# A nanobody against a bacterial NIPSNAP family protein

The surface this nanobody covers is a stretch of helices and the neighboring strands on a bacterial NIPSNAP family protein. All structures and outcomes here are model predictions, and none has been measured.

Target sequence: MIYEQRTYRVGAGKAPEFLKLYEAEGLEIITKYATLIGCWTTESGPLNSVVFLWAYDDFGHRSAQRAKLAADDAWQAFVPKLLPYLVHQESVFLTPAAFSPHA

Starting nanobody: QVKLEESGGGSVQTGGSLRLTCAASGRISSNYAMGWFRQAPGKEREFVSGIRWSGTPFGYADSVKGRFTISRDNAKNTVDLQMNSLKPEDTAIYYCAAWSTDWEIGPGERFAYWGQGTQVTVSS

Here is the predicted structure of the unmutated complex.
């Protein structure tokens, strides 16, 4: 199991709108291809950030699922609607420790 | 490094037409889409239209459907927006953008690139 933490820094005060749009138009699409572990907003440190944690079987599985997502017409029509909100985005891959509840 | 430059903006009367061109300098990978956004005074930047590297358009804002047409020429590294039947509410700064469709970012790349914008003004 590998995990991908994706952090989106959005415009000041725009996290609620970003999340509303994502839930209404994007979430059902992307969850066909990836397992959502959780989604949070930051309360300290880098403010105005939305954090997603995704799970995949391995890097090969992630690569295949991301290719299917990129080819999904509904997803591609959704993505540009997010661009005006985004200030920055990051992706970090994580390998679980043996004691992790998500191993 | 990718730079995007818009041209073709200007002033036109209601019912008129304009053609915007976005020229990209540098190499844009085939996994990038390109398109247009606009920002009217006092409003948020909104998506207008996008086109895949393949030349297949996607996503027109409801307010422009049937009036605007997007096209691209990969040999010239350009994307055009033909704007017909223009209305005063189409008045805005129009921005060209390019973004990764698979959200992968290679060395020296960004997930999105933005142009500086070109003004379109539609008078009554």
């Amino acid at each position: 199991m590998i995990y991908e933490q994706r952090t989106y820094r959005v415009g000041a005060g725009k996290a609620p709108e970003f999340l509303k749009l994502y839930e209404a138009e994007g979430l059902e699409i992307i969850t066909k291809y990836a397992t959502l572990i959780g989604c949070w907003t930051t309360e300290s440190g880098p403010l105005n950030s939305v954090v997603f944690l995704w799970a995949y079987d391995d890097f090969g599985h992630r690569s295949a699922q991301r290719a299917k997502l990129a080819a999904d017409d509904a997803w591609q029509a959704f993505v540009p609607k997010l661009l005006p909100y985004l200030v920055h985005q990051e992706s970090v891959f994580l390998t679980p420790a043996a004691f992790s509840p998500h191993a | 490094q990718v730079k995007l430059e818009e041209s073709g903006g200007g002033s036109v009367q209601t019912g008129g037409s304009l053609r915007l061109t976005c020229a990209a300098s540098g190499r844009i990978s085939s996994n990038y889409a390109m398109g247009w956004f606009r920002q009217a005074p006092g409003k948020e930047r909104e998506f207008v239209s996008g086109i895949r590297w393949s030349g297949t358009p996607f996503g027109y804002a409801d307010s422009v459907k049937g009036r605007f047409t997007i096209s691209r020429d990969n040999a010239k590294n350009t994307v055009d927006l033909q704007m017909n039947s223009l209305k005063p509410e189409d008045t805005a700064i129009y921005y060209c953008a390019a973004w990764s469709t698979d959200w992968e970012i290679g060395p020296g790349e960004r997930f999105a690139y933005w142009g500086q914008g070109t003004q379109v003004t539609v008078s009554s």

Residues are numbered sequentially along each chain, without an antibody numbering scheme. Every substitution is in the binder, and each mutant is made from and compared with the working design, the best one so far.

## CDR2 and the start of CDR3

What follows from changing arginine 52 to alanine in CDR2 and glutamate 104 to glutamine in CDR3? The pair is predicted to be harmful. Arg52 forms a salt bridge with the target's Asp73, and Glu104 with the target's Arg62, and neither neutral replacement can do so. The pose shifts, gaining hydrogen bonds to the target's Gln76 but pulling the binder's framework Phe37 off the target's Pro80, Leu83 and Pro84.

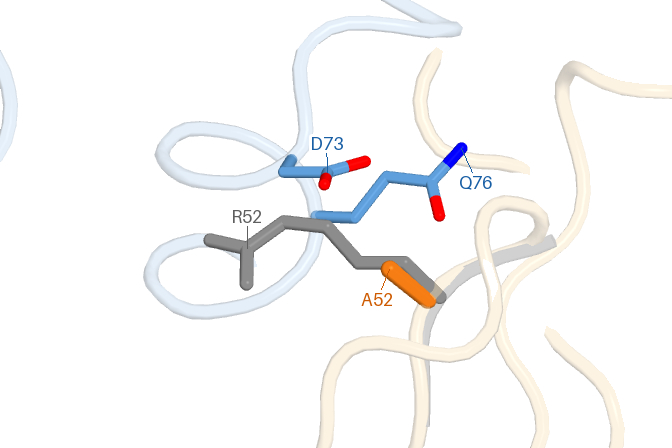
Arginine 52 to alanine near the target's Asp73 and Gln76, with the old binder laid onto the new pose, the old side chain gray, the new one orange and target residues blue. Only one of the repeated predictions is pictured each time, with dashes for its possible hydrogen bonds; the text follows the consensus of the predictions, so the two can differ.

How does arginine 52 to glutamate fare? The mutant is predicted to bind much worse, and the model cannot place it reliably. An acid facing the target's Asp73 would probably turn attraction into repulsion.

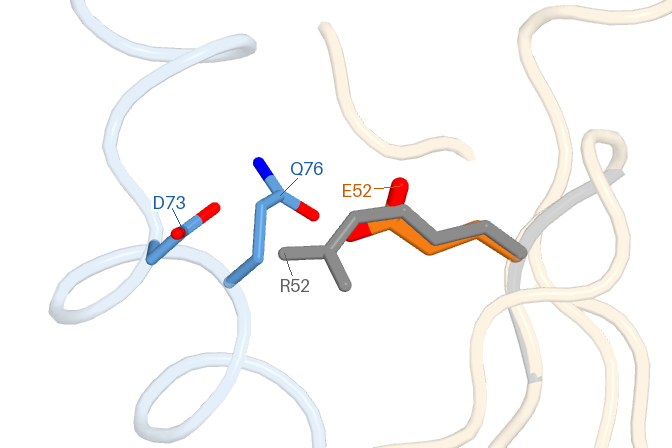
Arginine 52 to glutamate near the target's Asp73 and Gln76, with the mutant laid onto the earlier pose.

What about tryptophan 99 to leucine, in CDR3? This is predicted to be very harmful, leaving the binding position uncertain. Trp99 lies against the target's helical Pro80 and Leu83, and leucine, though also hydrophobic, may be too small to cover them.

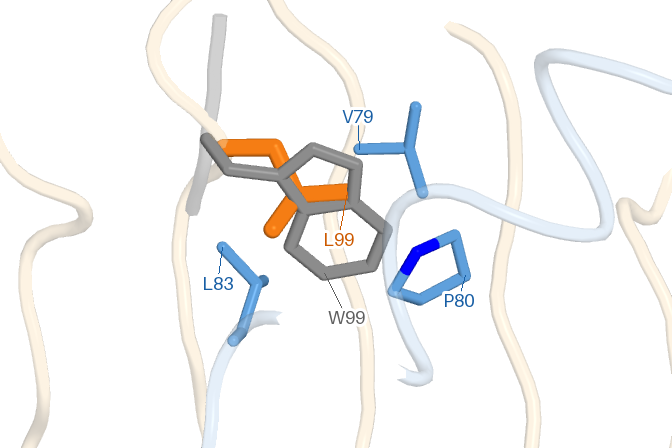
Tryptophan 99 to leucine near the target's Val79, Pro80 and Leu83, with the mutant laid onto the earlier pose.

And tryptophan 99 to phenylalanine? The modelled interface deteriorates sharply, again without a trustworthy pose. An aromatic ring alone seems insufficient, which suggests that this patch needs tryptophan's broad surface.

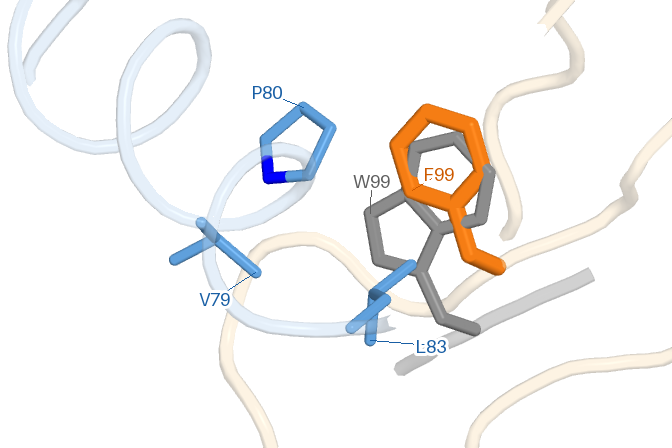
Tryptophan 99 to phenylalanine beside the target's Val79, Pro80 and Leu83.

What does phenylalanine 58 to leucine do in CDR2? The modelled interface improves, and this mutant becomes the working design. Phe58 rests on the target's Gln76 and Pro80, while Leu58 keeps only Gln76. A smaller side chain may sit more comfortably against the helix, but the contacts do not explain the gain.

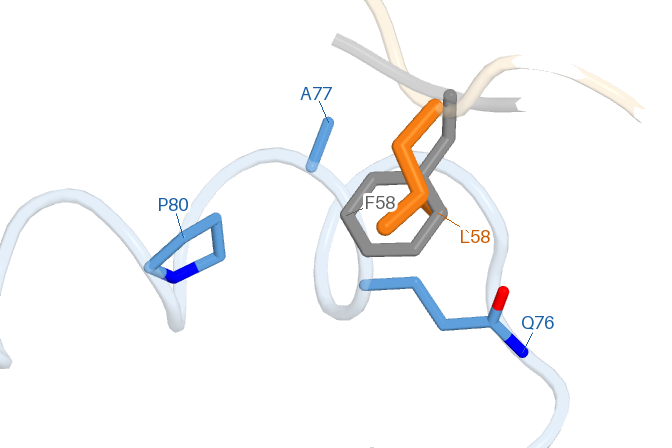
Phenylalanine 58 to leucine beside the target's Gln76, Ala77 and Pro80.

## CDR3 across helix and strands

What happens with serine 100 to histidine and phenylalanine 111 to histidine, both in CDR3? The pair is predicted to be harmless but no help, so the working design stays. Ser100 only grazes the target's Val79, and His100 finds no stable partner. His111 gives up phenylalanine's packing on the target's Leu83 and Leu86 but adds a hydrogen bond to the target's Gln89, perhaps an even trade.

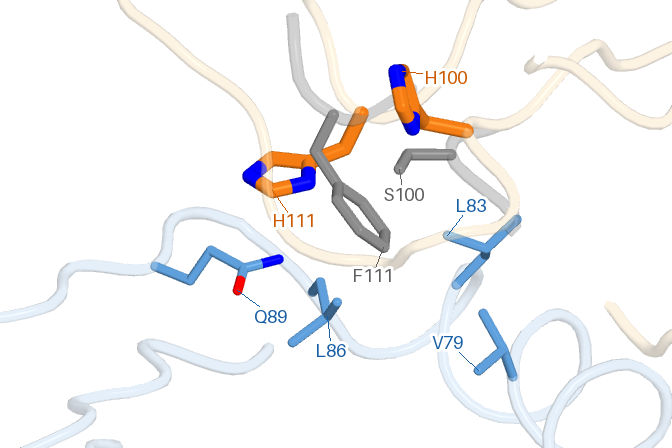
Serine 100 to histidine and phenylalanine 111 to histidine near the target's Val79, Leu83, Leu86 and Gln89.

How do arginine 52 to lysine and, in CDR3, tryptophan 103 to leucine work together? This mutant is predicted to bind better, and both substitutions are carried forward. Lys52 preserves the salt bridge to the target's Asp73 and a hydrogen bond to its Gln76.

Trp103 hydrogen-bonds to the target's Tyr8 and spreads over a hydrophobic patch that includes Trp75, Val79, Leu82, Leu83 and Leu86. Leu103 packs on Val79 alone, but keeps a backbone hydrogen bond to the target's Arg6 and adds one to its Gln89. Less bulk may let the loop settle against the strands, although neither substitution can be credited separately.

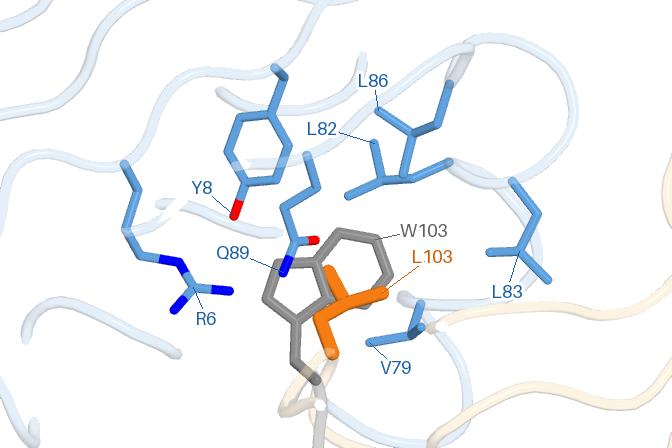
Tryptophan 103 to leucine among the target's Arg6, Tyr8, Val79, Leu86 and Gln89.

What is the effect of leucine 103 to arginine with phenylalanine 111 to proline? The modelled interface deteriorates badly. Arg103 loses leucine's hold on the target, plausibly because a positive charge suits neither the hydrophobic patch nor the target's nearby Arg6. Pro111 keeps the target's Leu86 and Gln89 but leaves Leu83 and His88, and it may also distort the loop.

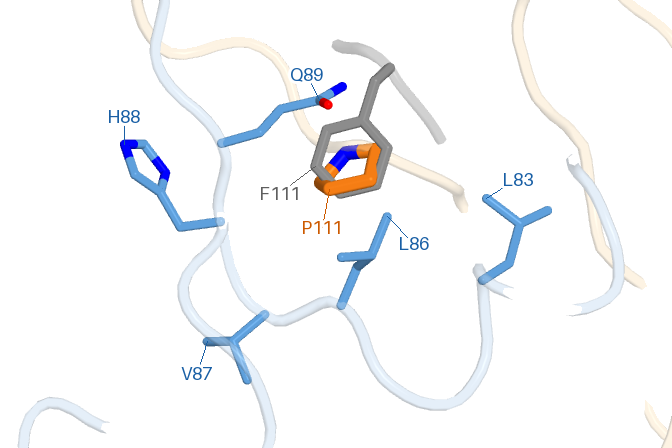
Phenylalanine 111 to proline beside the target's Leu83, Leu86, His88 and Gln89.

Where does alanine 112 to valine, late in CDR3, leave the design? Predicted binding is about the same, and valine is not kept. It turns a glancing touch on the target's Leu83 into real packing. That may be offset elsewhere, as the binder's Leu103 loses its bond to the target's Gln89 and Phe111 leaves the target's His88.

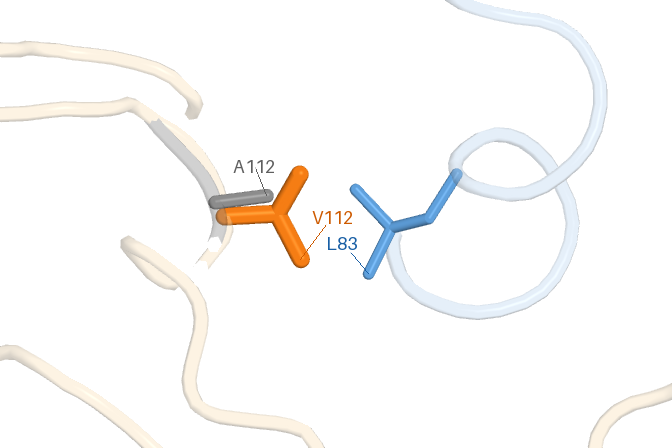
Alanine 112 to valine beside the target's Leu83.

What comes of threonine 101 to valine in CDR3? It is predicted to be helpful and joins the working design. Thr101 only brushes the target's Trp75, Gln76 and Val79, whereas Val101 packs on Ala70 and Gln76. Replacing a hydroxyl with a methyl keeps the shape and probably suits this helical surface better. The binder's Leu103 also reaches the target's Leu86, though Lys52 drops its hydrogen bond to Gln76.

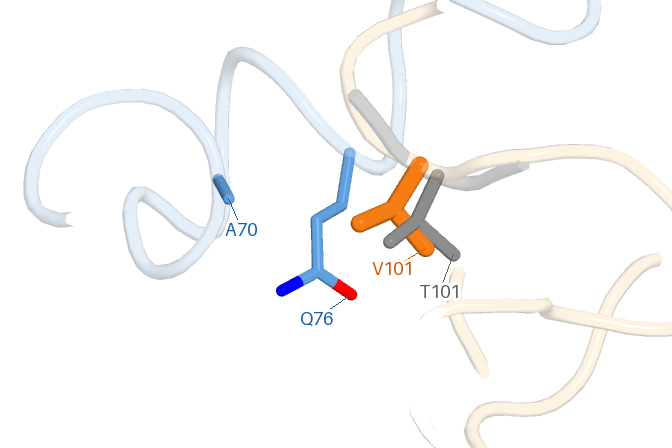
Threonine 101 to valine beside the target's Ala70 and Gln76.

## The middle of CDR3 and its neighbors

How does the design respond to asparagine 31 to aspartate in CDR1 with aspartate 102 to serine in CDR3? It is predicted to bind worse. Asp31 loses asparagine's faint contact with the target's Ala70. Ser102 keeps the backbone hydrogen bond to the target's Arg66 but no longer packs on Ala70. The binder's Val101 and Leu103 lose packing too, suggesting a looser loop, and either substitution could be responsible.

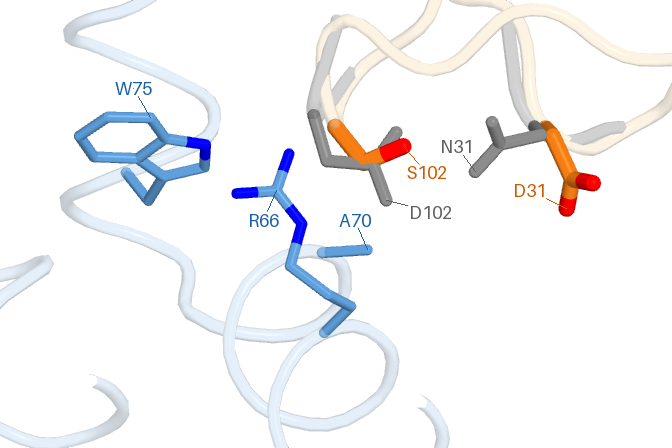
Aspartate 102 to serine and asparagine 31 to aspartate near the target's Arg66, Ala70 and Trp75.

What about aspartate 102 to glutamine with glutamate 104 to lysine? Together they are predicted to be very harmful. Gln102 still touches the target's Ala70 but loses the backbone bond to Arg66. Glu104, although close to the target's Glu4, forms salt bridges with its Arg62 and Arg66. Lys104 makes no lasting contact, probably because those arginines repel it.

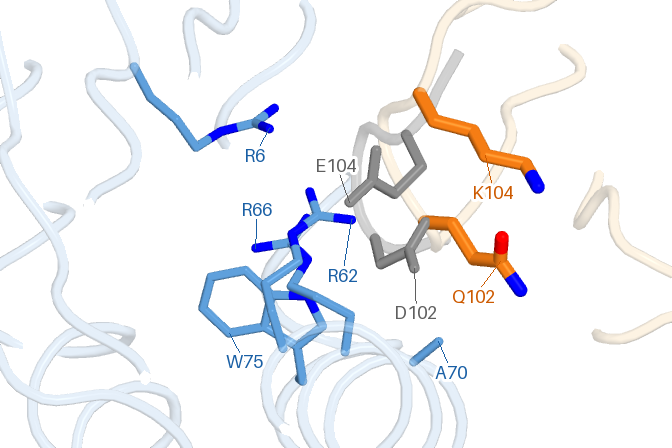
Aspartate 102 to glutamine and glutamate 104 to lysine near the target's Arg62, Arg66 and Ala70.

How does leucine 103 to phenylalanine compare? The modelled interface deteriorates. The ring keeps the target's Val79 and Leu86 and adds Leu82, but loses the packing on Tyr8 and the backbone bond to Gln89. Like tryptophan, it may be too bulky for the backbone to make that bond.

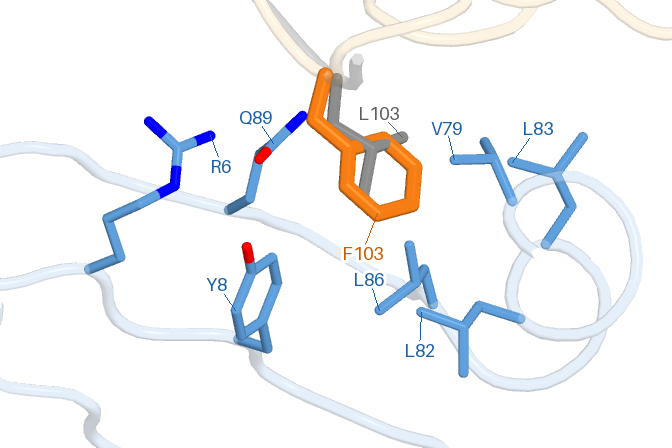
Leucine 103 to phenylalanine among the target's Arg6, Tyr8, Val79, Leu82, Leu86 and Gln89.

What does glutamate 104 to tyrosine bring? This mutant is predicted to bind worse. The salt bridges to the target's Arg62 and Arg66 disappear. Aromatic rings can stack on arginine, but Tyr104 makes no persistent contact, which points to charge as what matters here.

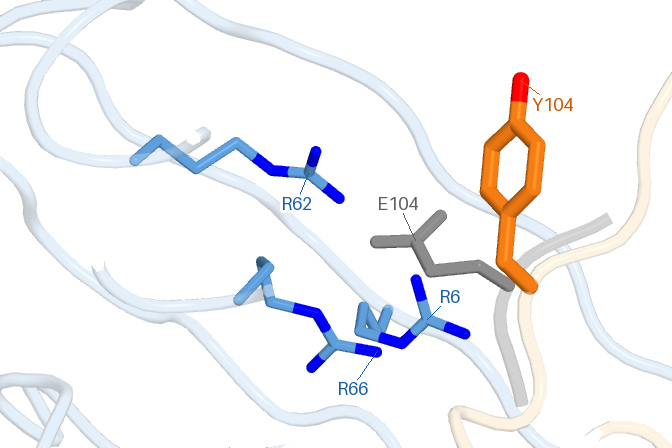
Glutamate 104 to tyrosine near the target's Arg6, Arg62 and Arg66.

And glutamate 104 to arginine with isoleucine 105 to leucine, next along CDR3? Predicted binding is far worse. Either residue at 105 only skims the target's Gln89, while Arg104 forfeits glutamate's salt bridges. As with lysine, a positive charge facing the target's arginines is the likelier cause.

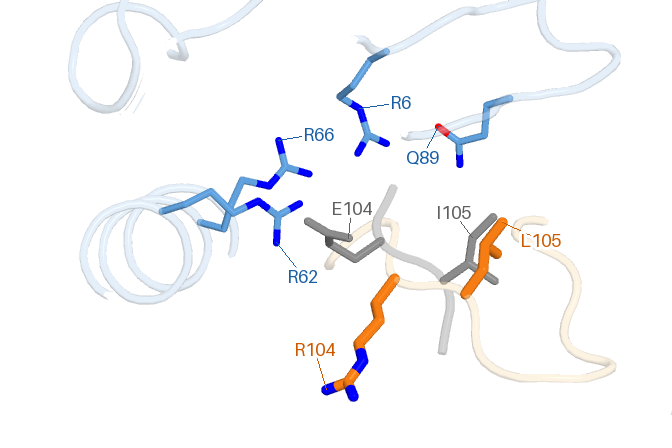
Glutamate 104 to arginine and isoleucine 105 to leucine near the target's Arg62, Arg66 and Gln89.

What results from leucine 103 to alanine with glutamate 104 to aspartate? The combination is predicted to be harmful. Ala103 leaves the target's hydrophobic patch, loses its backbone bonds and touches Arg66 instead. Asp104 pairs with the target's Arg62 alone, and the binder's Asp102 lets go of Arg66 and Ala70. Both replacements may be too short, but their effects cannot be separated.

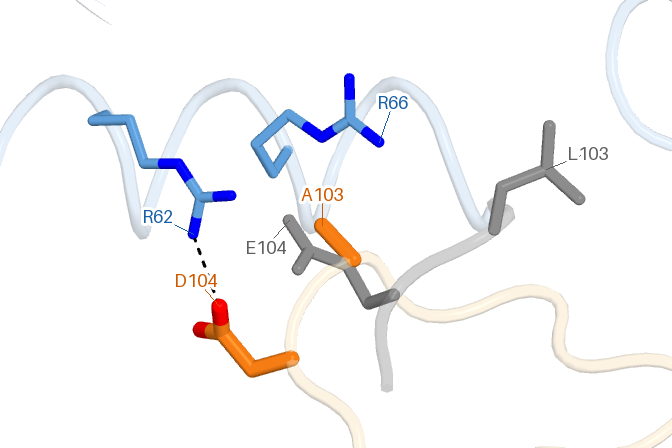
Leucine 103 to alanine and glutamate 104 to aspartate near the target's Arg62 and Arg66, with the old binder laid onto the new pose.

How does leucine 103 to asparagine turn out? The modelled interface deteriorates. Asn103 hydrogen-bonds to the target's Arg6, Tyr8 and Gln89 and still touches Val79, but no longer packs on Tyr8 or Leu86. The new polar contacts apparently do not repay the cost of placing an amide in a largely hydrophobic site.

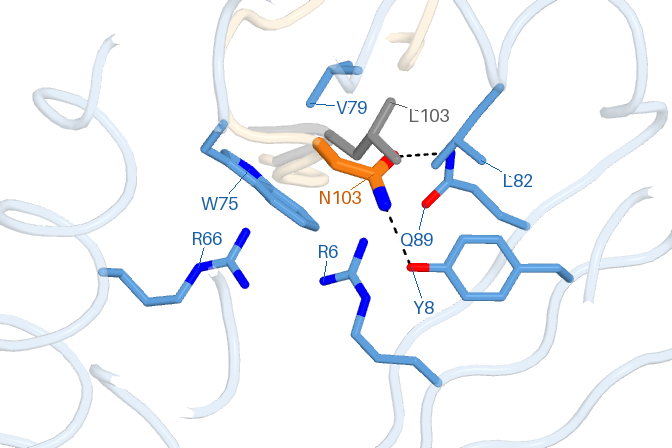
Leucine 103 to asparagine among the target's Arg6, Tyr8, Trp75, Val79 and Gln89.

## The rim of the interface

What does asparagine 31 to isoleucine do in CDR1? It is predicted to be very harmful. Asn31 scarcely reaches the target's Ala70 and Ile31 has no regular partner, so direct contacts do not explain so large a loss. The effect may be indirect: the binder's Tyr32 gains contact with the target's Gln76, while CDR3 loses packing on Ala70 and Tyr8 and its salt bridge to Arg66.

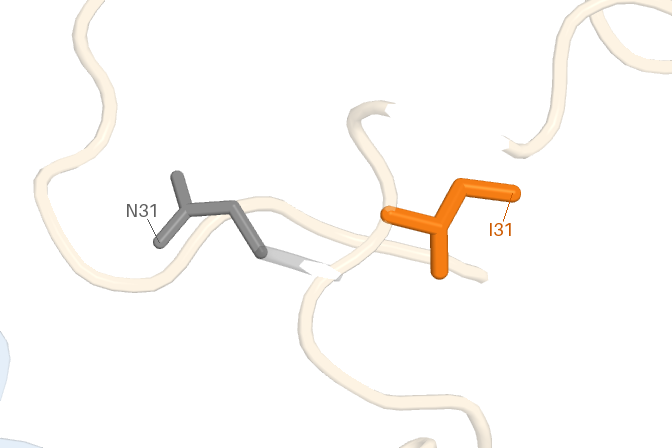
Asparagine 31 to isoleucine, with the old binder laid onto the new pose and no target residue close enough to draw.

What is the effect of alanine 112 to phenylalanine? The mutant is predicted to bind worse. Phe112 packs on the target's Leu83 and Leu86, well beyond alanine's reach, but the binder's Leu103 leaves Leu86 and Val101 leaves the target's Ala70. As with valine, added bulk here seems to cost contacts elsewhere in CDR3.

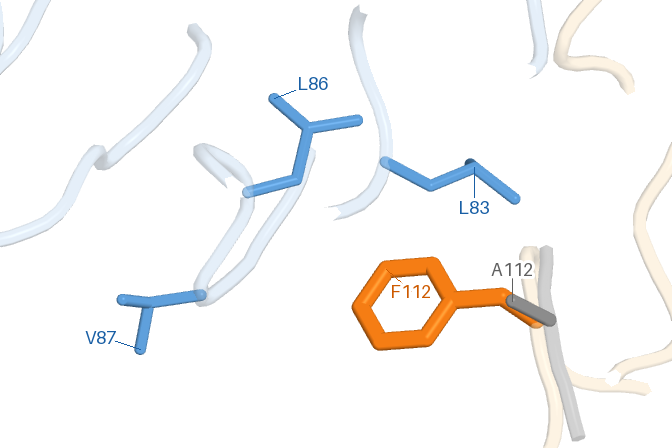
Alanine 112 to phenylalanine beside the target's Leu83, Leu86 and Val87.

## The interface as a whole

The best design carries arginine 52 to lysine, phenylalanine 58 to leucine, threonine 101 to valine and tryptophan 103 to leucine. It is predicted to bind far better than the starting nanobody, with a confidently modelled interface.

Final nanobody: QVKLEESGGGSVQTGGSLRLTCAASGRISSNYAMGWFRQAPGKEREFVSGIKWSGTPLGYADSVKGRFTISRDNAKNTVDLQMNSLKPEDTAIYYCAAWSVDLEIGPGERFAYWGQGTQVTVSS

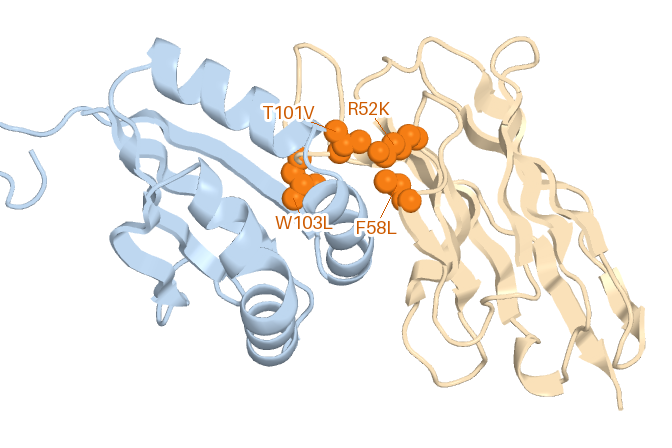
The whole final complex, with the target pale blue, the binder pale orange and side chains that differ from the start as orange spheres.

The predictions favor a broad hydrophobic cover over the target's Pro80 and Leu83, with tryptophan at binder position 99. The binder's Phe111 and framework Phe37, Phe47 and Trp114 complete that cover, and its Glu44 pairs with the target's Lys14, though the framework positions are untested.

They also favor complementary charges: a positive side chain at binder position 52 for the target's Asp73, and glutamate at 104 for the target's Arg62 and Arg66. Modest aliphatic side chains suit the remaining packing sites, with Leu58 on the target's Gln76, Val101 on Ala70 and Gln76, and Leu103 among Tyr8, Val79 and Leu86. The backbone of the binder's Asp102 and Leu103 supplies hydrogen bonds to the target's Arg66, Arg6 and Gln89.

The predictions disfavor removing or reversing the charges at binder positions 52 and 104, shrinking Trp99, making 103 aromatic or polar, replacing Asn31 with isoleucine, and putting a large ring at 112. An added contact appears worthwhile only when the rest of CDR3 stays seated on the target.